# Minibinder design against Pseudomonas aeruginosa PhzB

The binder covers a largely hydrophobic surface of the phenazine biosynthesis protein PhzB, made up of a helix and the strands and loops around it. The structures and the changes in binding described here all come from computation, and none has been measured.

Target sequence: MPDTTNPIGFTDANELREKNRATVEKYMNTKGQDRLRRHELFVEDGSGGLWTTDTGSPIVIRGKDKLAEHAVWSLKCFPDWEWYNINIFGTDDPNHFWVECDGHGKILFPGYPEGYYENHFLHSFELEDGKIKRNREFMNVFQQLR

Starting binder, 72 residues: EIKIDIFAAFLAFSQIINKDDSKVTREDLENMDLKDITLIKEDGRRVTFLLRLKNPDGSIRKVYISAPLYNL

Computed backbone of the complex, before any changes:
Amino acid sequence: MPDTTNPIGFTDANELREKNRATVEKYMNTKGQDRLRRHELFVEDGSGGLWTTDTGSPIVIRGKDKLAEHAVWSLKCFPDWEWYNINIFGTDDPNHFWVECDGHGKILFPGYPEGYYENHFLHSFELEDGKIKRNREFMNVFQQLR
Amino acid sequence: EIKIDIFAAFLAFSQIINKDDSKVTREDLENMDLKDITLIKEDGRRVTFLLRLKNPDGSIRKVYISAPLYNL
């Protein structure tokens, strides 16, 4: 039997990087009702969270099921939220990406008039074979404080 | 009248539903309208919400939930 193994191995890191980048692009471009399926981009025990909080402790959502529940809630409060001005940056690690972006949309909560929220963000993504292990969101807190 | 910022209210409520032992189920969230939530009380450190949630048999249950308030 001829040997069919491929001796050229260094393209595997580039293929992994491309697979992971495609997942980050899907995350950042998910809009509207498709947000209800965004948890599918995560590993089973993956997490997302907000790391810029006024308490100094992140608000972390752990696991695909909790991410799905959070998406139901967040879609009610931010029904038209969109990321824009999206710039995705790879690192020396094919499993780690950073994103610079903006976000905007209506914000709704009972007892409040309809609001409008916009901010500037950094997102960190750590991935495993094309699925998100950990997303960390960093927002501009000065915009929040106004 | 509501004294806290709308984003702070969103974050406070979100902490409750993100907990593993939350009284609010995924089905509750899917069936709930925002109008079914009432902010009852805030004291600068905590906020309390009343939820009017629909049971599978169509009846309504009232659930009181409380959360710490960011931006104290």

At the start, the binder's first helix lies against the target's H70, W73, S74, C77 and F78 and reaches its I59, I61, Y117 and M139. The binder's second helix meets target E69, V72 and K76, while its strands and a loop cover target L108, F109 and P110. Every mutation is in the binder, and each design is made from and compared with the current lead, initially the starting binder.

1. L11W replaces a first-helix leucine that only grazes target L50 and I59. The result is a predicted gain, and this becomes the current lead. The tryptophan lies against target G48, G49, L50, I59, I61 and H70, and the binder shifts so that its S14 hydrogen-bonds to H70. Glycines leave room for a broad ring, so the indole probably fills space that leucine left open.

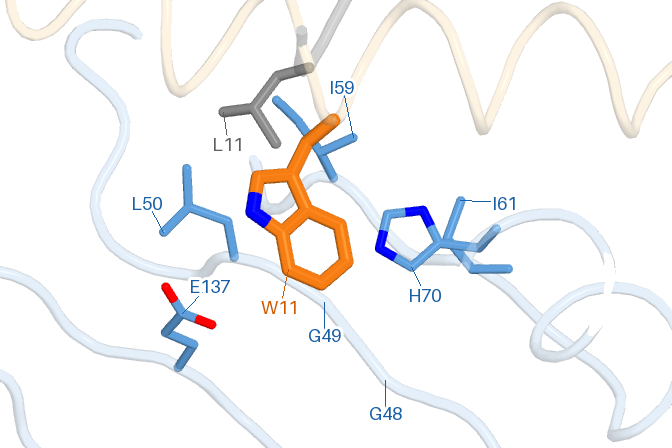
L11W near target G49, L50, I59 and H70, with the old binder overlaid on the new pose, the old side chain gray, the new one orange and target residues blue. These views use one predicted model apiece and draw its polar contacts as dashes; only those that persist from model to model count as bonds in the text.

2. F13R puts arginine in the first helix where phenylalanine rests on target W73. Predicted binding is sharply reduced. No reliable pose emerges, perhaps because a flexible, charged side chain is a poor substitute for a ring in this nonpolar setting.

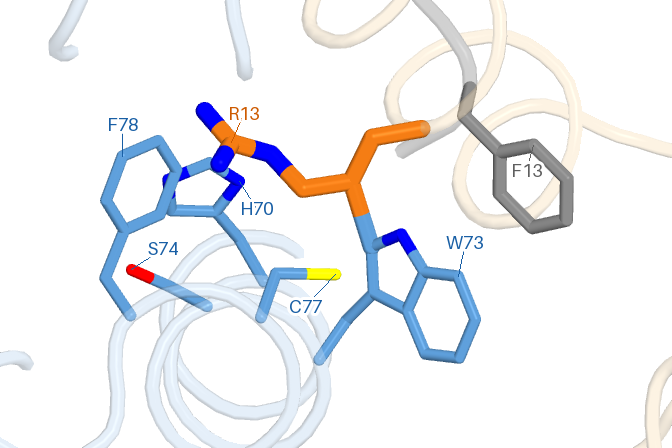
F13R with target H70, W73, S74, C77 and F78.

3. R45I changes a loop arginine that has no lasting contact with the target. The design ranks far worse. The isoleucine makes no steady contact either, yet the pose moves: binder I6 leaves target F109 and Y112, and binder F7 leaves F78. The cause is presumably indirect, possibly a change in the binder's own loop.

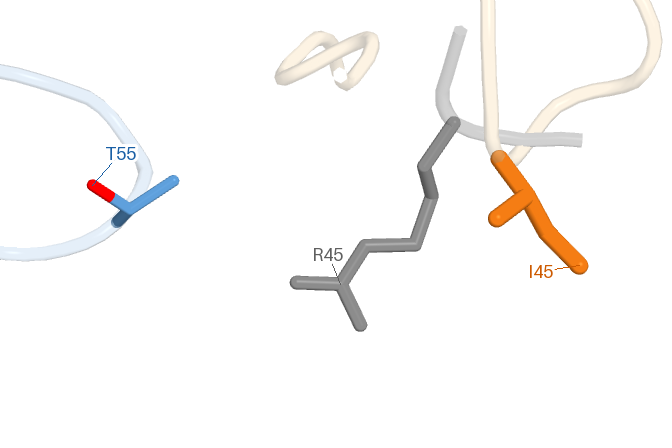
R45I with target T55.

4. F13L exchanges the ring that sits on target W73 for leucine. A large predicted loss follows. Leucine still reaches W73, and the only contact lost is between binder N18 and target K66. The contacts explain little, but hydrophobicity alone appears insufficient here.

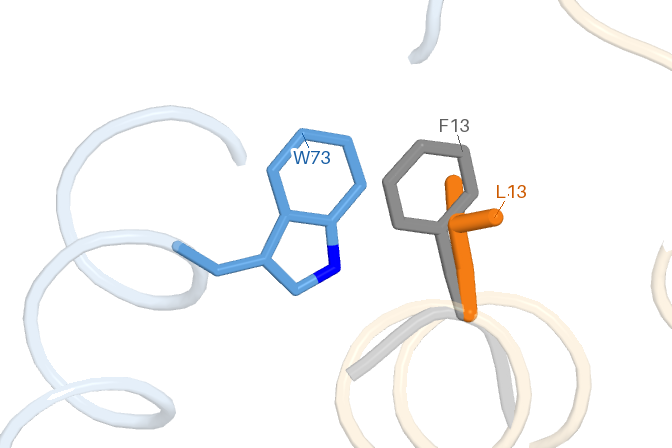
F13L with target W73.

5. F10K alters a first-helix phenylalanine nestled among target H70, W73, S74, C77 and F78, with a backbone hydrogen bond to W73. This ranks much worse, and the complex cannot be modelled with confidence. Lysine likely both gives up the ring's packing and brings a charge into a mostly nonpolar pocket.

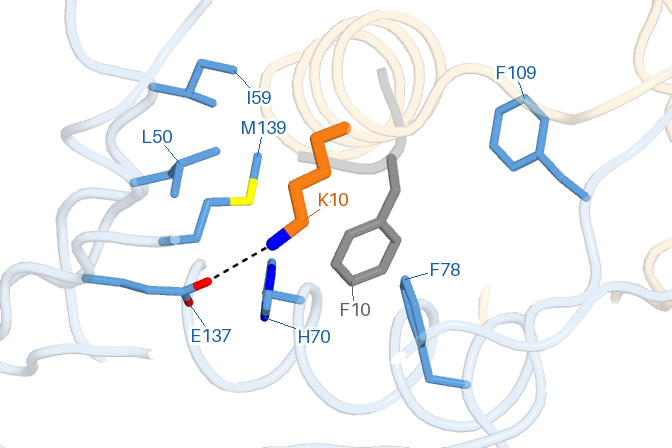
F10K with target L50, I59, H70, F78 and F109.

6. I2V shortens a residue near the binder's N-terminus that stays clear of the target. Predicted binding is essentially unchanged, and the mutation is not kept. Valine also stays clear, consistent with a conservative change outside the interface.

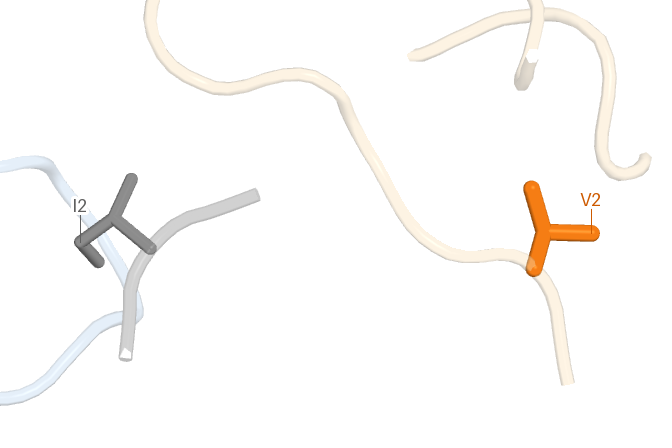
I2V, with the old binder overlaid on the new pose and no target residue near enough to draw.

7. F13I substitutes a β-branched side chain for the phenylalanine on target W73. The predicted loss is large, even though isoleucine touches both W73 and target F109. With arginine, leucine and isoleucine all ranking far below it, phenylalanine probably supplies a flat aromatic shape that matters against W73 or within the binder's own fold.

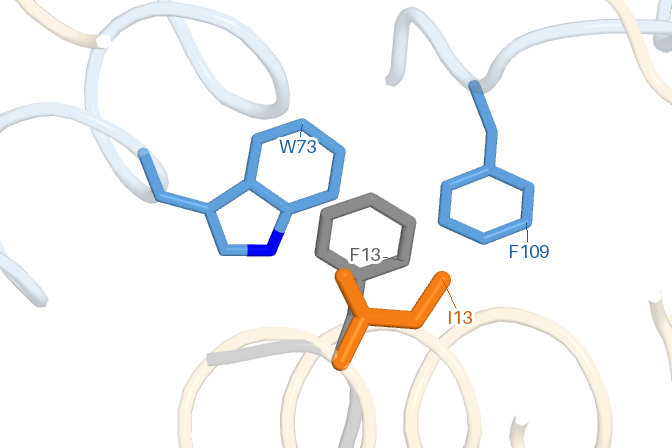
F13I with target W73 and F109.

8. N18Y enlarges an asparagine at the end of the first helix that lies against target K66 and hydrogen-bonds with it. The design ranks worse. Tyrosine contacts target I61 and K66 but makes neither of the former hydrogen bonds, and its ring may be too bulky for this edge of the site.

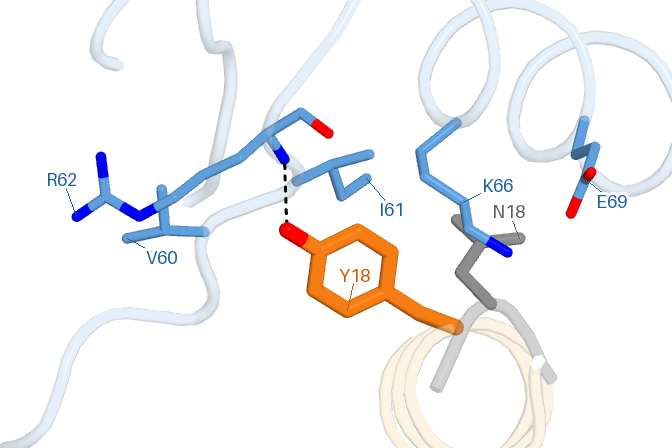
N18Y with target V60, I61, R62, K66 and E69.

9. F10Y+Q15R changes two first-helix residues: the phenylalanine in the pocket between target H70 and F78, and a glutamine that touches target I59 and hydrogen-bonds to the V60 backbone. Predicted binding is greatly reduced. Y10 forms a hydrogen bond to H70 but loses the backbone bond to W73, while R15 loses the V60 bond and only brushes I59. The pose also shifts. A hydroxyl crowding the pocket or the loss of glutamine's contacts could be responsible, and the two cannot be separated.

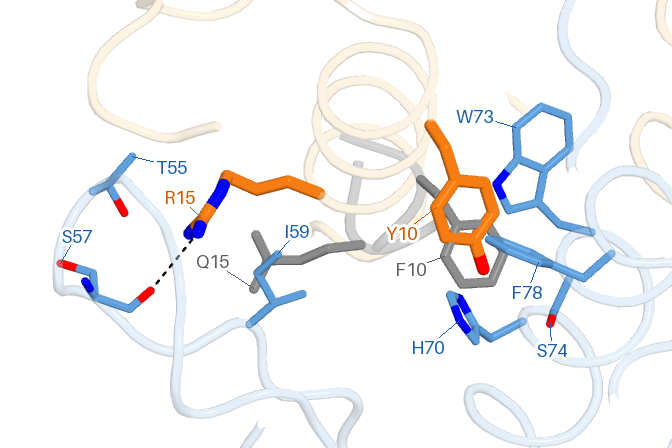
F10Y+Q15R with target I59, H70, W73, S74 and F78.

10. L29F+Y70N pairs two sites. The second-helix leucine touches target E69 and V72 and bonds to K76 through its backbone, and the loop tyrosine covers target D54, T55 and I59. Together the mutations give a predicted loss. F29 keeps V72 and K76 but not E69, and N70 retains only T55. Packing thins at both sites, so either may contribute.

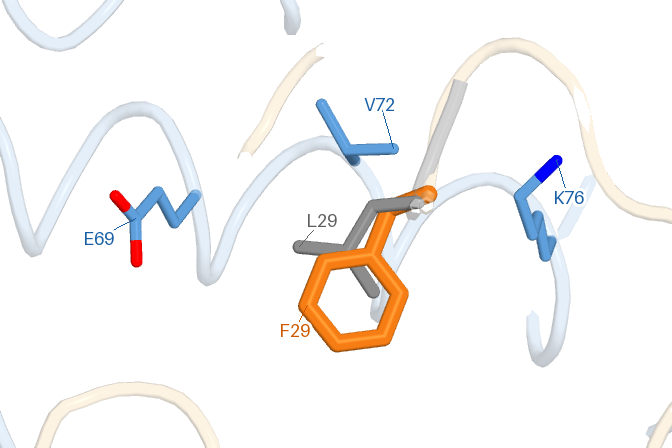
L29F with target E69, V72 and K76.

11. A8S adds a hydroxyl to a first-helix alanine in faint contact with target L50 and I59. It ranks worse. Serine holds no steady contact, the binder shifts, and its W11 separates from target G49. Serine favors helices less than alanine does and may be unwelcome beside these nonpolar residues.

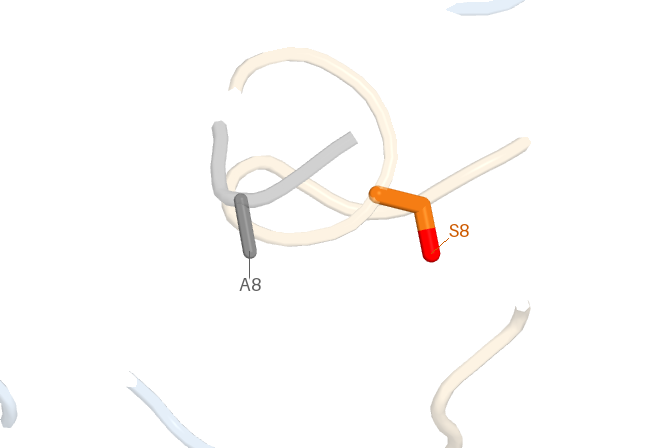
A8S, with the old binder overlaid on the new pose and no target residue near enough to draw.

12. L34Y replaces a loop leucine that sits among target W73, K76, L108 and P110. Predicted binding is much reduced, and no dependable pose is found. The longer, rigid tyrosine may not fit between the target's helix and loop.

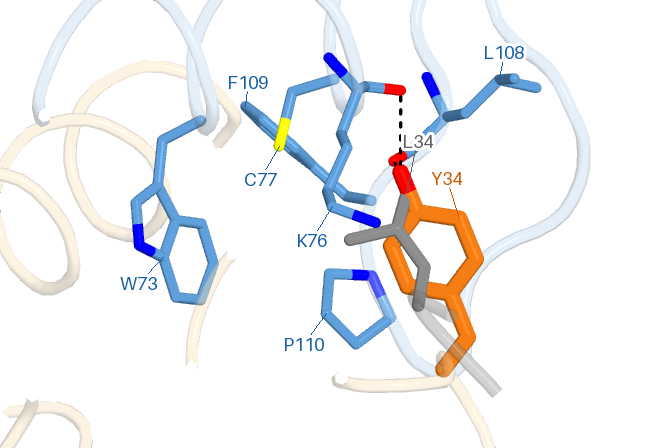
L34Y with target W73, K76, L108, F109 and P110.

13. F7V shrinks a first-helix phenylalanine that contacts target L50, F78, Y117 and M139. Predicted binding is improved, making this the current lead. Valine keeps Y117 and M139, adds Q143 and gives up the others. Binder I17 now reaches target W73 and K66, and binder Y70 reaches L50. The smaller side chain may let the rest of the binder settle more comfortably.

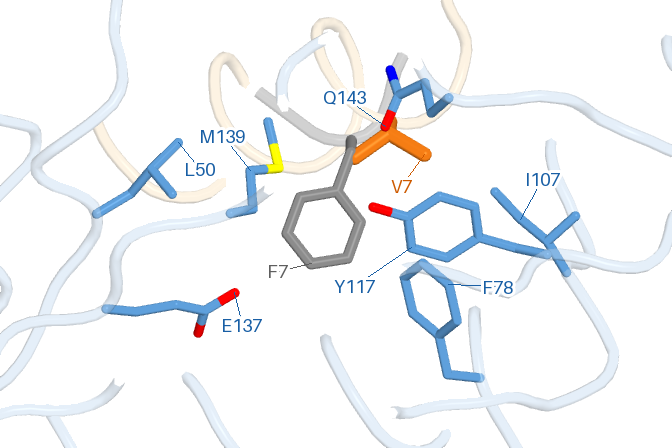
F7V with target L50, F78, Y117, M139 and Q143.

14. M32L changes a loop methionine that touches target W73 and hydrogen-bonds to K76 through its backbone. The design ranks about level, so methionine stays. Leucine preserves the backbone bond but loses W73, which suggests that this side-chain contact adds little.

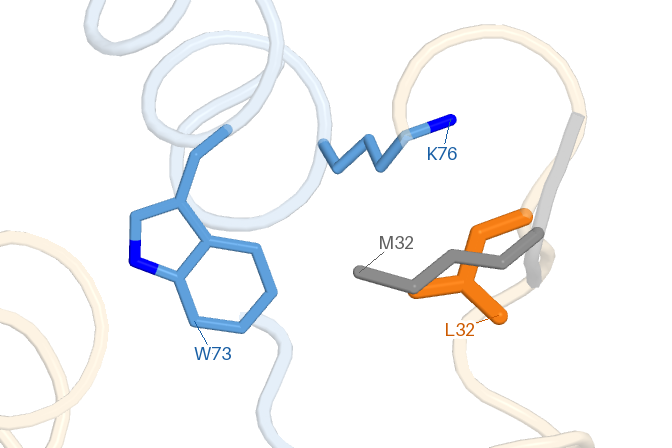
M32L with target W73 and K76.

15. I16A+L39I trims a first-helix isoleucine with no steady target contact and alters a first-strand leucine resting on target F109. The pair ranks better, and both mutations enter the current lead. A16 remains off the target and I39 still meets F109, while binder I17 and F49 lose their contacts with W73 and F109 respectively. The contacts do not explain the predicted gain. Alanine suits helices and isoleucine suits strands, so the binder's fold may benefit, but neither mutation can be credited alone.

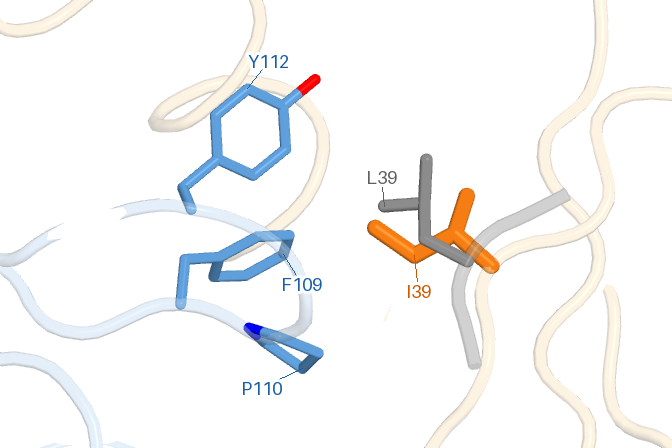
L39I with target F109, P110 and Y112.

16. N18T replaces the helix-end asparagine, which now touches target I61 and hydrogen-bonds to the V60 backbone. This brings a predicted gain and is carried forward. Threonine gives up that bond and lies against I61 and K66, while binder K19 and Y70 gain backbone hydrogen bonds to target K66 and D54 respectively. Since tyrosine also touches I61 and K66 yet ranks worse, threonine's compact size is the likelier advantage.

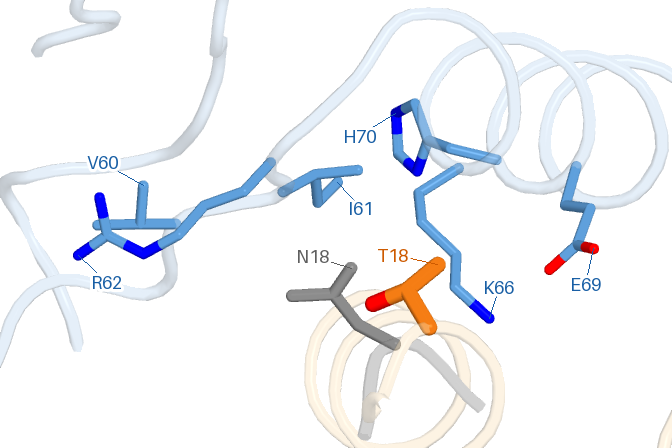
N18T with target V60, I61, K66, E69 and H70.

17. L34A cuts back the loop leucine bridging target W73, L108 and P110. Predicted binding is reduced. Alanine reaches only P110, and farther away binder Y70 loses target D54. Taken with the tyrosine result, this suggests a space that needs filling but has room for only a medium-sized side chain.

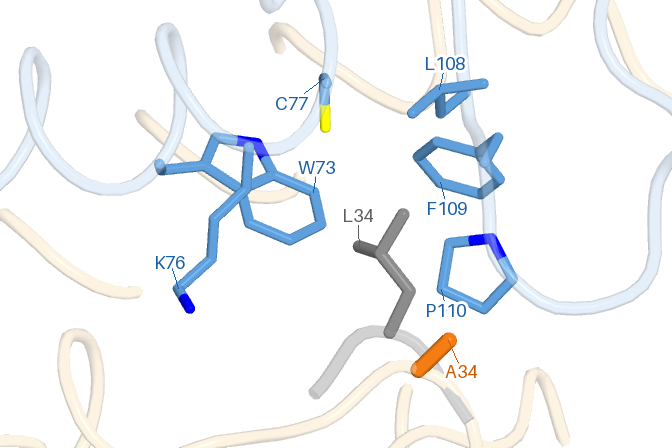
L34A with target W73, L108, F109 and P110.

18. I4E introduces a charge at the start of the first helix, where isoleucine has no persistent target contact in the current lead. The design ranks far worse and has no trustworthy pose. Lost contacts cannot account for this, though glutamate might disturb the binder's packing or sit poorly near the hydrophobic interface.

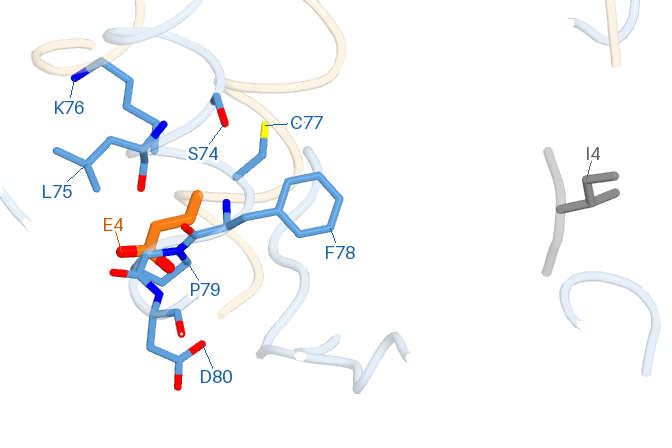
I4E, with the variant overlaid on the earlier pose and target residues S74 through D80 drawn.

19. Q15E+L51F changes the first-helix glutamine on target I59 and a second-strand leucine with no steady target contact. The outcome is a large predicted loss. E15 still touches I59 and F51 skims target W73, while binder K19 loses its bond to K66 and binder M32 leaves W73. Either the new charge beside a nonpolar residue or the added bulk within the binder could be the cause.

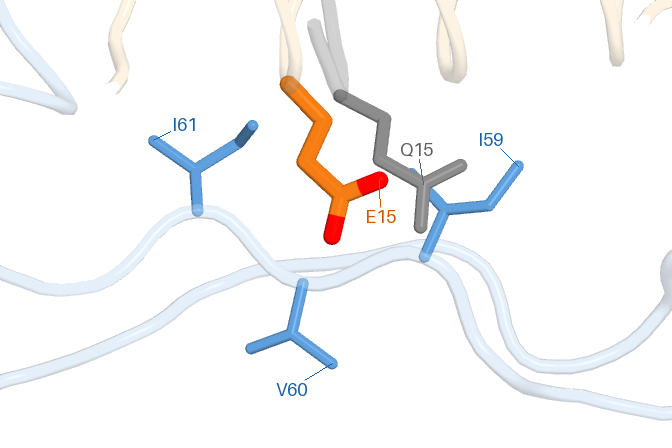
Q15E with target I59, V60 and I61.

The best design overall is design 16, which carries F7V+L11W+I16A+N18T+L39I. It ranks far better than the start, and its interface is predicted with confidence.

Final binder: EIKIDIVAAFWAFSQAITKDDSKVTREDLENMDLKDITIIKEDGRRVTFLLRLKNPDGSIRKVYISAPLYNL

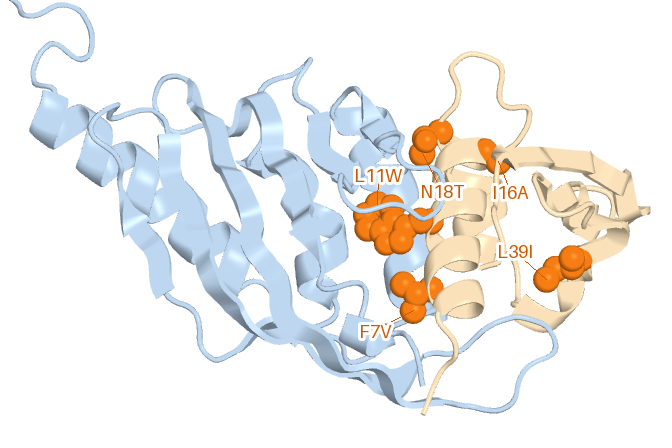
The final complex, with the target pale blue, the binder pale orange and the side chains that differ from the start as orange spheres.

The predictions favor a binder that surrounds target W73 with well-fitted hydrophobic side chains. Three aromatic residues on the first helix carry the interface: F10 in the pocket lined by target H70, W73, C77 and F78, F13 against W73, and W11 over target G49, L50 and I59. Binder position 34 does best with a medium-sized leucine between W73 and the target's L108 and P110. Compact residues are preferred at the flanks, with valine at position 7 near target Y117 and M139 and threonine at 18 near target I61 and K66. Hydrogen bonds from the binder's backbone to target D54, K66 and K76 border this core, although their individual worth is untested.

The predictions disfavor the charges tried at binder positions 4, 10 and 13, aliphatic replacements for F13, serine at 8, tyrosine at 18 or 34, and alanine at 34. Q15, L29, L51 and Y70 are changed only in paired mutations that rank lower, so keeping them is the cautious choice. Conservative changes at positions 2 and 32 look neutral, but binder I4 and R45 are sensitive to mutation even without a steady target contact.